# Nanobody substitutions against a DUF6848 domain-containing protein

Target, a DUF6848 domain-containing protein from Eubacteriales: MEQNKKAATKLEELREAYKSTGKKVYEVTITIEEDDESKKELGFIFRKPNTASYDRYMKMASASSTKAIRTFIQDNIVPEQEEELRDVVEEYPASAISIGEKLLYMLGLSKATSVKKL

Starting nanobody, numbered sequentially rather than by an antibody scheme: QVQLVESGGGLVQAGGSLTLSCVASGRTLRRYTIGWFRQAPGKEREFVAAIQVSLGVTNYADSVKGRFTISRDDAKNTVYLQMNSLKPEETAVYYCAARDLPLPRSSAEDYDYWGQGTQVTVSS

Computed backbone of the complex, before any changes:
Amino acid sequence: MEQNKKAATKLEELREAYKSTGKKVYEVTITIEEDDESKKELGFIFRKPNTASYDRYMKMASASSTKAIRTFIQDNIVPEQEEELRDVVEEYPASAISIGEKLLYMLGLSKATSVKKL
Amino acid sequence: QVQLVESGGGLVQAGGSLTLSCVASGRTLRRYTIGWFRQAPGKEREFVAAIQVSLGVTNYADSVKGRFTISRDDAKNTVYLQMNSLKPEETAVYYCAARDLPLPRSSAEDYDYWGQGTQVTVSS
């Protein structure tokens, strides 16, 4: 039983590793239409963004929302998935928007009605 | 592809201390789990310690807990094994190994990349 699990996916091991530390992470799952009839589901784990990452995103978003979101997700991806995320975004540019919007929603940065009228 | 080079082996008296280094090239160690294994003549390769480099999560063989410490230096792309209170039976070739998966496993077959080894000899 346990021997068969030594081939556990990188994502399953990442979940366990980060859970054991108690660090706050956010998992985003997307579906990629690879070719004609094939799909794959990909999961990415993100760290909680620091103030500098938020500031960079906000400053860049006024000029290019696409570049801002690509930078934001690359800033906050866990180190174990940095290359995988880069490769996926290079091959499927629209994936950056899908990933980034889901991440921003989980962080409470959607353009939700929670904005207080001043 | 990551390449690993061990150093810091040598001759030490029982009760002494030694620090081994595992320097990586080709890739940063931050994505890897690094393990130390040792093999005495006529014996099977034995797990010593492992560290998941980015998080610092560690695993130690029971026989070395409290005496050995695994650590990393991201700036030097290096993992260290500090060995204190060494015993003659810890004479072995010590190997550094890397796993492109995050859990600090204790089985040698879970590791994909291996260094050449460094000899540690503990005299009585």
């Amino acid at each position: 039983m346990e021997q068969n699990k030594k081939a556990a996916t990188k994502l399953e091991e990442l979940r366990e590793a980060y859970k054991s530390t108690g660090k706050k992470v956010y998992e985003v799952t997307i579906t990629i239409e690879e070719d004609d009839e094939s799909k794959k589901e990909l999961g990415f784990i993100f760290r909680k963004p620091n103030t500098a990452s938020y500031d960079r995103y906000m400053k860049m978003a006024s000029a290019s929302s696409t570049k801002a979101i690509r930078t934001f997700i690359q800033d906050n991806i866990v180190p174990e998935q940095e290359e995988e995320l880069r490769d996926v975004v290079e091959e499927y540019p629209a994936s950056a928007i899908s990933i980034g919007e889901k991440l921003l929603y989980m962080l409470g940065l959607s353009k939700a009605t929670s904005v207080k009228k001043l | 592809q990551v390449q690993l080079v061990e150093s810091g082996g040598g001759l030490v008296q029982a009760g002494g201390s030694l620090t081994l280094s595992c320097v990586a090239s080709g890739r940063t160690l931050r994505r890897y789990t690094i393990g130390w294994f040792r093999q005495a003549p006529g014996k099977e390769r034995e797990f010593v310690a492992a560290i998941q480099v980015s998080l610092g999560v560690t695993n130690y063989a029971d026989s070395v807990k409290g005496r050995f410490t695994i650590s990393r230096d991201d700036a030097k792309n290096t993992v260290y094994l500090q060995m204190n209170s060494l015993k003659p039976e810890e004479t072995a070739v010590y190997y550094c190994a890397a796993r492109d998966l995050p859990l600090p496993r204790s089985s040698a077959e879970d590791y994909d990349y291996w260094g050449q080894g460094t000899q540690v000899t503990v005299s009585s």

All structures and effects described here were computed, and none was measured.

## Trial 1

R31K+P102D was predicted to be very harmful. In the template, initially the starting nanobody, CDR1 Arg31 formed a salt bridge with target Glu83, and CDR3 Pro102 rested on target Glu13 and Leu14. The variant had no reliable pose. Aspartate may have been unsuitable beside an acid and a hydrophobic side chain.

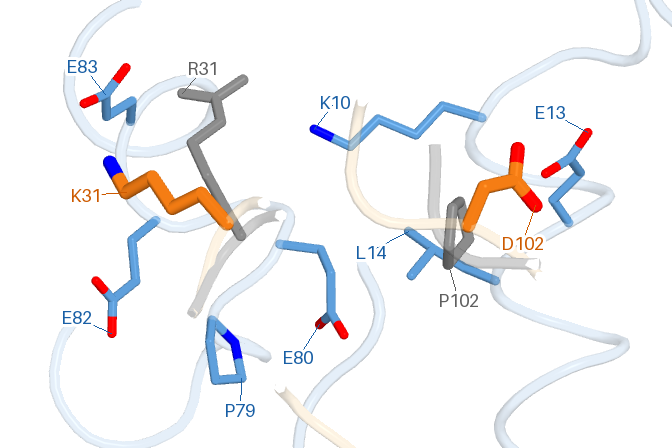
P102D and R31K overlaid on the template's pose, with old side chains gray, new ones orange and target residues blue, including Lys10, Glu13, Leu14 and Glu83. Dashes in these pictures mark polar contacts in a single prediction; the text goes by what most predictions agree on, which may be fewer bonds.

## Trial 2

R30F+S54W+L103R greatly underperformed in silico, and its placement was uncertain. The template's Arg30 and CDR2 Ser54 both touched target Pro79, with Ser54 also hydrogen-bonding to target Glu80. Binder Leu103 lay against target Glu13, Glu16 and Ala17. Tryptophan may have crowded the serine's site, although any of the substitutions could have been responsible.

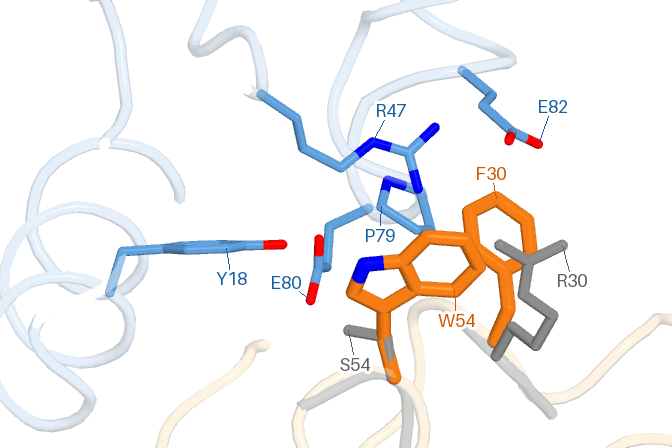
S54W and R30F overlaid on the template's pose near target Arg47, Pro79 and Glu80.

## Trial 3

R99N+D100F+R105V+D110V was expected to reduce affinity sharply. The template's CDR3 paired Arg99 and Arg105 with target Glu13, and Asp100 with target Lys10, while Asp110 had no lasting target contact. Neutral replacements could not make these salt bridges, which plausibly explained why no dependable pose emerged.

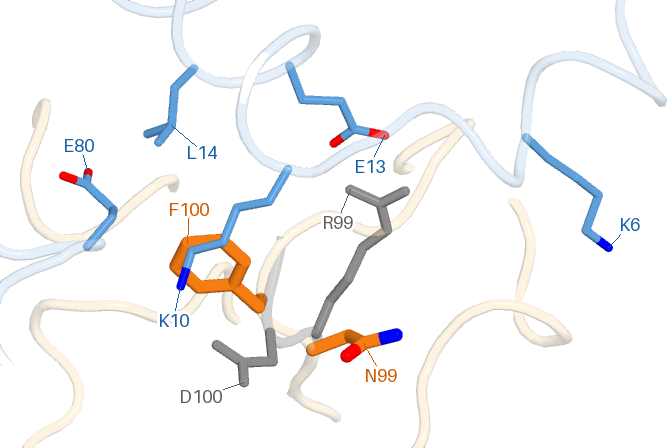
D100F and R99N overlaid on the template's pose near target Lys6, Lys10 and Glu13.

## Trial 4

R30P+S54R+L55Y+R99K was far less likely to bind, by the model, which could not place it with confidence. The template's CDR2 Leu55 nestled among target Ala17, Tyr18, Thr21 and Lys23. Larger side chains there and at binder position 54 may have fitted poorly. Lys99 kept the positive charge, but perhaps not arginine's reach to target Glu13.

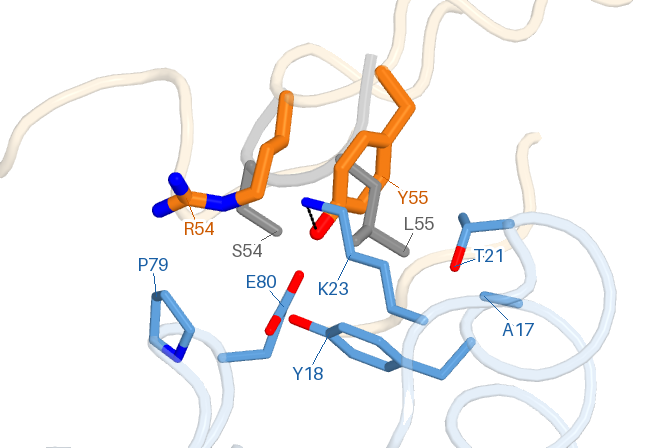
L55Y and S54R near target Ala17, Tyr18, Thr21, Pro79 and Glu80.

## Trial 5

R31K+L101A+E109N was predicted to be harmless but no improvement, so the template stayed. Binder Lys31 preserved the salt bridge to target Glu83 and leaned on target Glu80. Binder Ala101 only grazed target Lys10 and Glu13, where leucine had packed, while binder Pro102 gained contact with target Ala17. Neither residue at binder position 109 engaged the target. Because R31K was tolerated here, P102D became the likelier cause of the loss in trial 1.

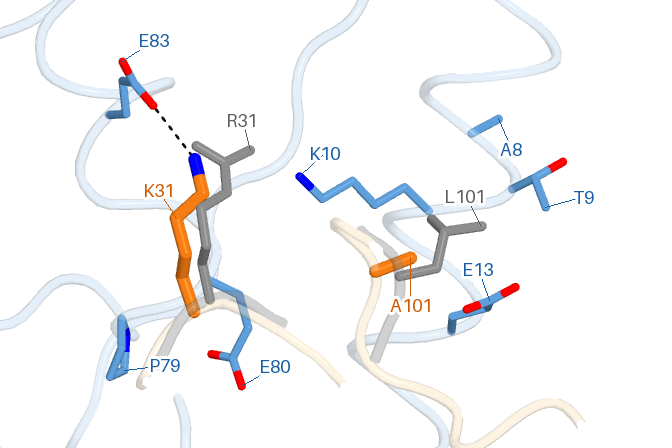
R31K and L101A near target Lys10, Glu13, Glu80 and Glu83.

## Trial 6

L55F+R99P was predicted to destabilize the complex severely, leaving its geometry in doubt. Phenylalanine may have been too bulky for binder Leu55's place beside target Ala17 and Tyr18. Proline at binder position 99 removed the charge facing target Glu13 and could also have distorted CDR3.

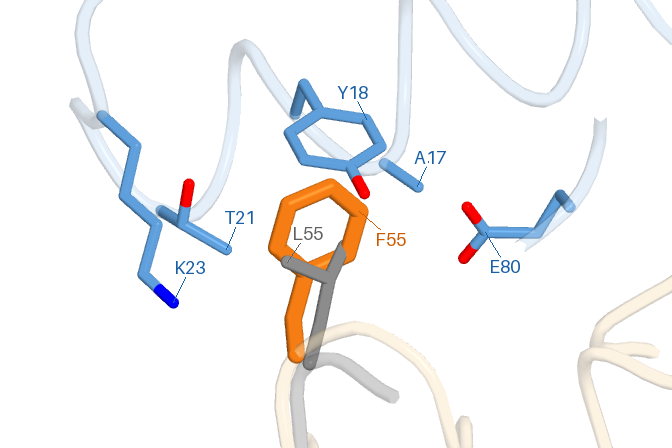
L55F overlaid on the template's pose near target Ala17, Tyr18, Thr21 and Lys23.

## Trial 7

R30Y+R99K+D110N underperformed in silico and gave no trustworthy pose. The template's Arg30 sat near the like-charged target Arg47, but removing that apparent repulsion brought no net benefit in this combination. Arginine's packing on target Pro79 may have mattered more, or lysine may have replaced binder Arg99 poorly at target Glu13.

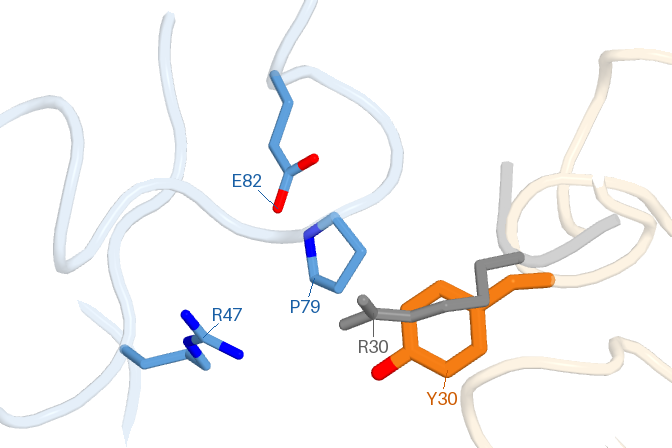
R30Y near target Arg47, Pro79 and Glu82.

## Trial 8

R30F+S54N+V57H+D100G was expected to reduce affinity. The template's CDR2 Val57 only brushed target Ser20 and Thr21, and the uncertain pose left histidine's effect unclear. Other possible costs were the loss of binder Asp100's charge opposite target Lys10 and altered packing of binder positions 30 and 54 on target Pro79.

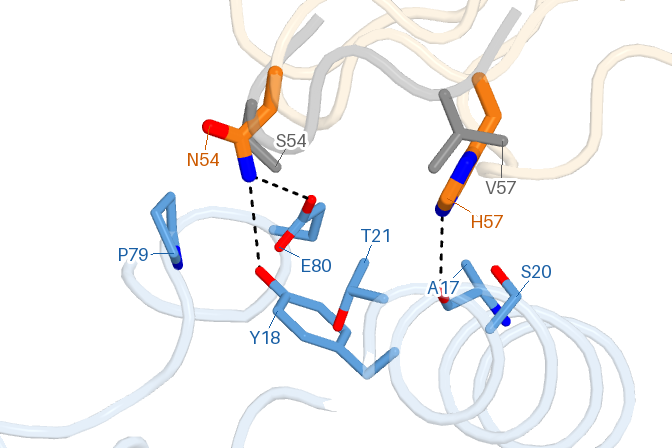
V57H and S54N near target Ser20, Thr21, Pro79 and Glu80.

## Trial 9

With R30K+L55R+R99D+D110F, the nanobody was much less likely to bind, by the model, and had no settled placement. Binder Asp99 put a negative charge where arginine had paired with target Glu13. Binder Arg55 brought a positive one to a largely nonpolar patch bordered by target Lys23. Either mismatch could have been costly.

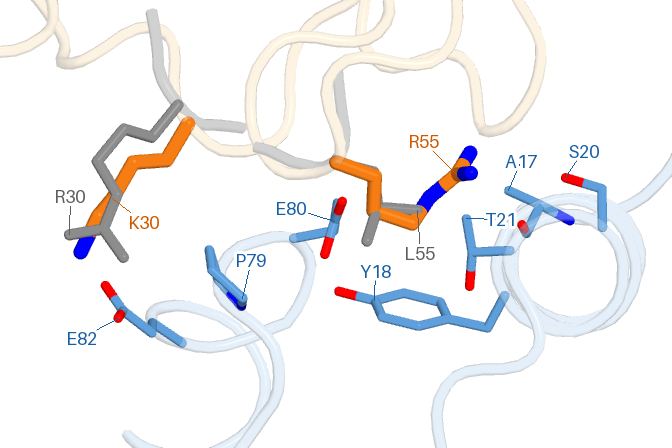
L55R and R30K overlaid on the template's pose near target Ala17, Tyr18, Thr21 and Pro79.

## Trial 10

S54P+L55P+R105Q was predicted to be highly harmful, with no credible pose. Consecutive prolines may have reshaped CDR2, and they removed the serine and leucine that met target Glu80 and Tyr18, respectively. Binder Gln105 lacked the charge for a salt bridge to target Glu13.

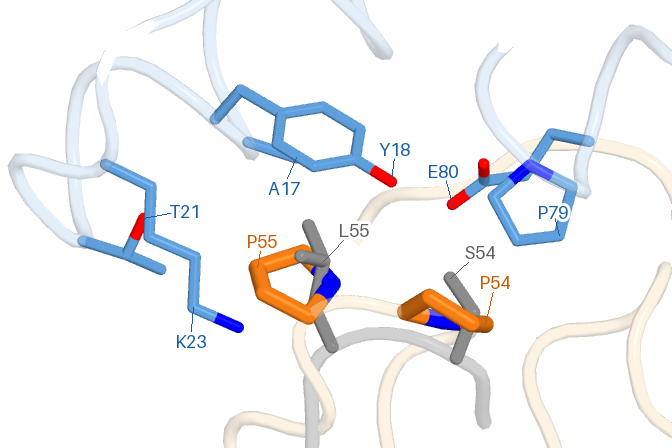
L55P and S54P near target Ala17, Tyr18, Pro79 and Glu80.

## Trial 11

R30S+L103H+R105N fell far short of the template in silico and could not be positioned reliably. Binder Asn105 again gave up a charge pair with target Glu13. Binder Ser30 offered less surface to target Pro79, and binder His103 may have sat awkwardly where leucine had met target Glu16 and Ala17.

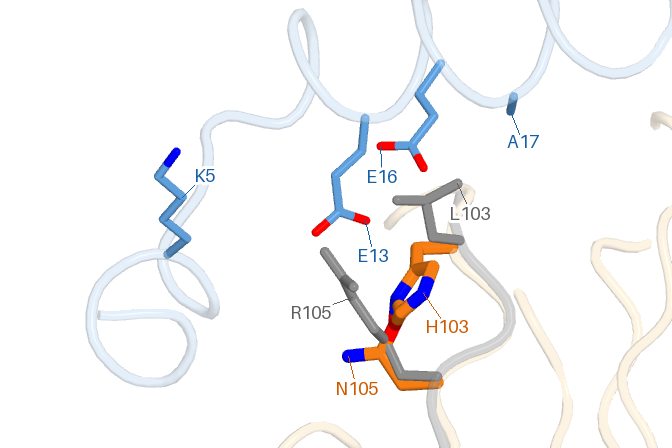
L103H and R105N overlaid on the template's pose near target Glu13, Glu16 and Ala17.

## Trial 12

R27H+R31E+L55Q+P102K was predicted to destabilize the complex greatly, and its pose was doubtful. Arg27 and Arg31 in the template's CDR1 both formed salt bridges with target Glu83. Histidine is mostly neutral and glutamate would be repelled, so both pairings were probably lost. Binder Gln55 and Lys102 also put polar groups where nonpolar side chains had packed.

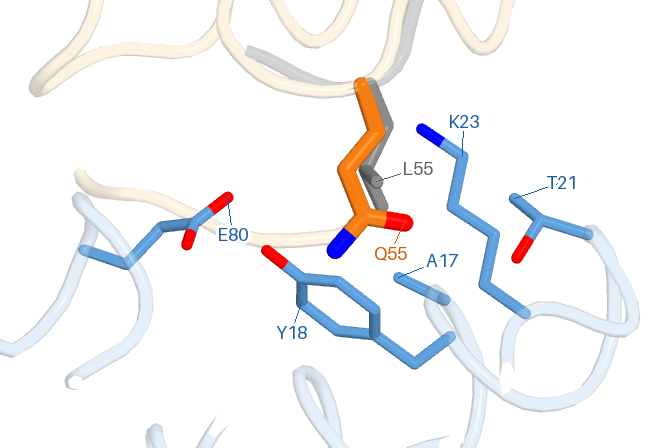
L55Q overlaid on the template's pose near target Ala17, Tyr18, Thr21 and Lys23.

## Trial 13

T28S+I34M+V57I outperformed the template in silico and replaced it. Binder Ile57 packed against target Ala17 and Thr21, whereas valine had made only glancing contact. The extra carbon may have filled a gap, though binder positions 28 and 34, both out of contact, could have contributed through loop shape.

Elsewhere, binder Val53 met target Glu80, Ser54 hydrogen-bonded to target Tyr18, and Pro102 reached target Lys10. Binder Arg31 moved away from that like-charged lysine, Asp100 lost its salt bridge to it, and Arg30 left target Pro79.

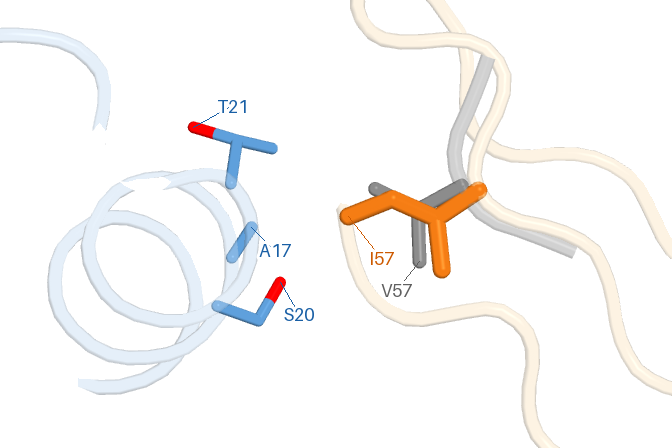
V57I near target Ala17, Ser20 and Thr21.

## Trial 14

Q52L+D110E was expected to enhance affinity greatly and became the template. CDR2 Gln52 had hydrogen-bonded to target Glu80, whereas leucine only skimmed target Ala17 and Glu80. Binder position 110 remained out of steady contact.

Binder Arg27 gained packing on target Glu83, Arg30 returned to target Pro79, and Arg31 again approached target Lys10. The new Val53 and Ser54 contacts from trial 13 disappeared, as did binder Leu55's contact with target Lys23. These shifts did not clearly explain so large a gain.

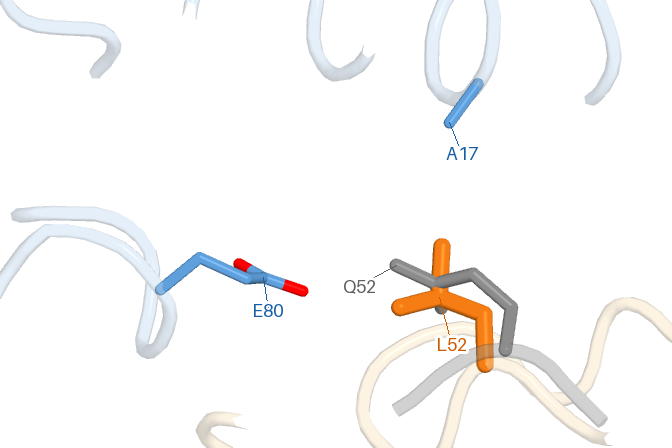
Q52L near target Ala17 and Glu80.

## Trial 15

L29I+T33A+L103A+S106P was predicted to be helpful and was kept. Binder Ala103 lost leucine's packing on target Glu16 and Ala17 but still touched target Glu13 and kept the backbone hydrogen bond to it. The larger side chain therefore seemed dispensable. Binder positions 29, 33 and 106 had no steady target contacts before or after. Proline may have stiffened CDR3, but the contacts did not account for the improvement.

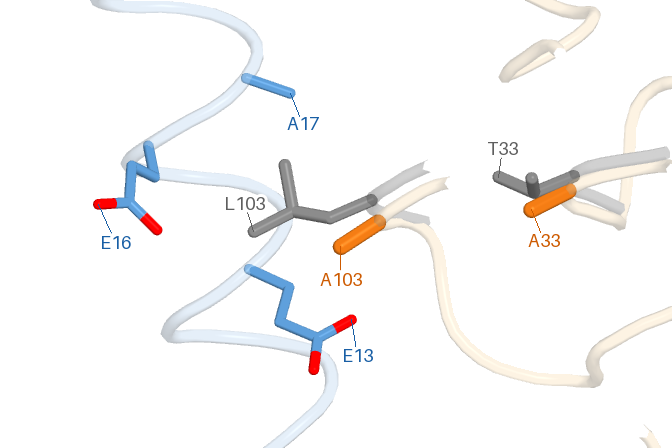
L103A and T33A, with target Glu13, Glu16 and Ala17.

## What the predictions favor

The best design combined the substitutions of trials 13, 14 and 15. It far outperformed the starting nanobody in silico and had a confidently predicted interface.

Its sequence: QVQLVESGGGLVQAGGSLTLSCVASGRSIRRYAMGWFRQAPGKEREFVAAILVSLGITNYADSVKGRFTISRDDAKNTVYLQMNSLKPEETAVYYCAARDLPAPRPSAEEYDYWGQGTQVTVSS

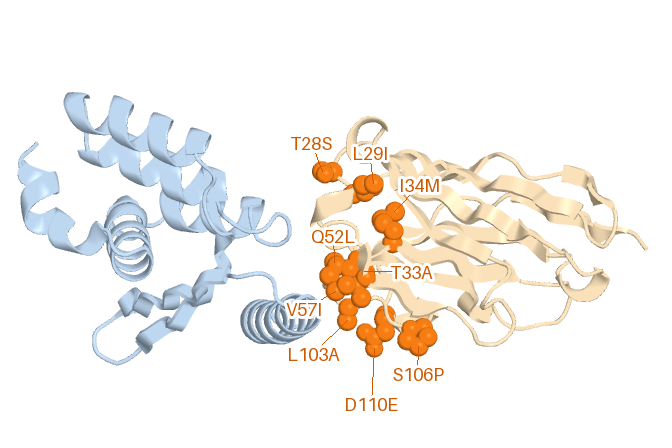
The whole final complex, with the target pale blue, the binder pale orange and side chains that differ from the start as orange spheres.

Along the target's N-terminal helix, the predictions favored complementary charges from CDR3: Arg99 and Arg105 for target Glu13, and Asp100 for target Lys6 and Lys10. Binder Leu101 and Pro102 supplied packing, with the proline reaching target Leu14. Alanine was tolerated at 101 and sufficed at 103, where the backbone made the hydrogen bond.

Around target Ala17, Tyr18 and Thr21, the preference was for medium-sized aliphatic side chains, namely binder Leu55 and Ile57. Binder Leu52 accompanied a large predicted gain despite little contact.

At target Pro79 and Glu80, the models favored a small hydrogen-bonding residue, binder Ser54, with binder Arg30 also resting on the proline despite nearby target Arg47. The acids beyond suited positive charges in CDR1: Arg27 for target Glu83, and Arg31, which ended up paired with target Glu84.

The predictions argued against replacing the arginines facing target Glu13, removing CDR1's positive charges, enlarging binder Ser54, charging binder position 102, or putting aromatic, polar or proline residues at binder position 55. Every trial combined substitutions, so these preferences remain inferences rather than isolated effects.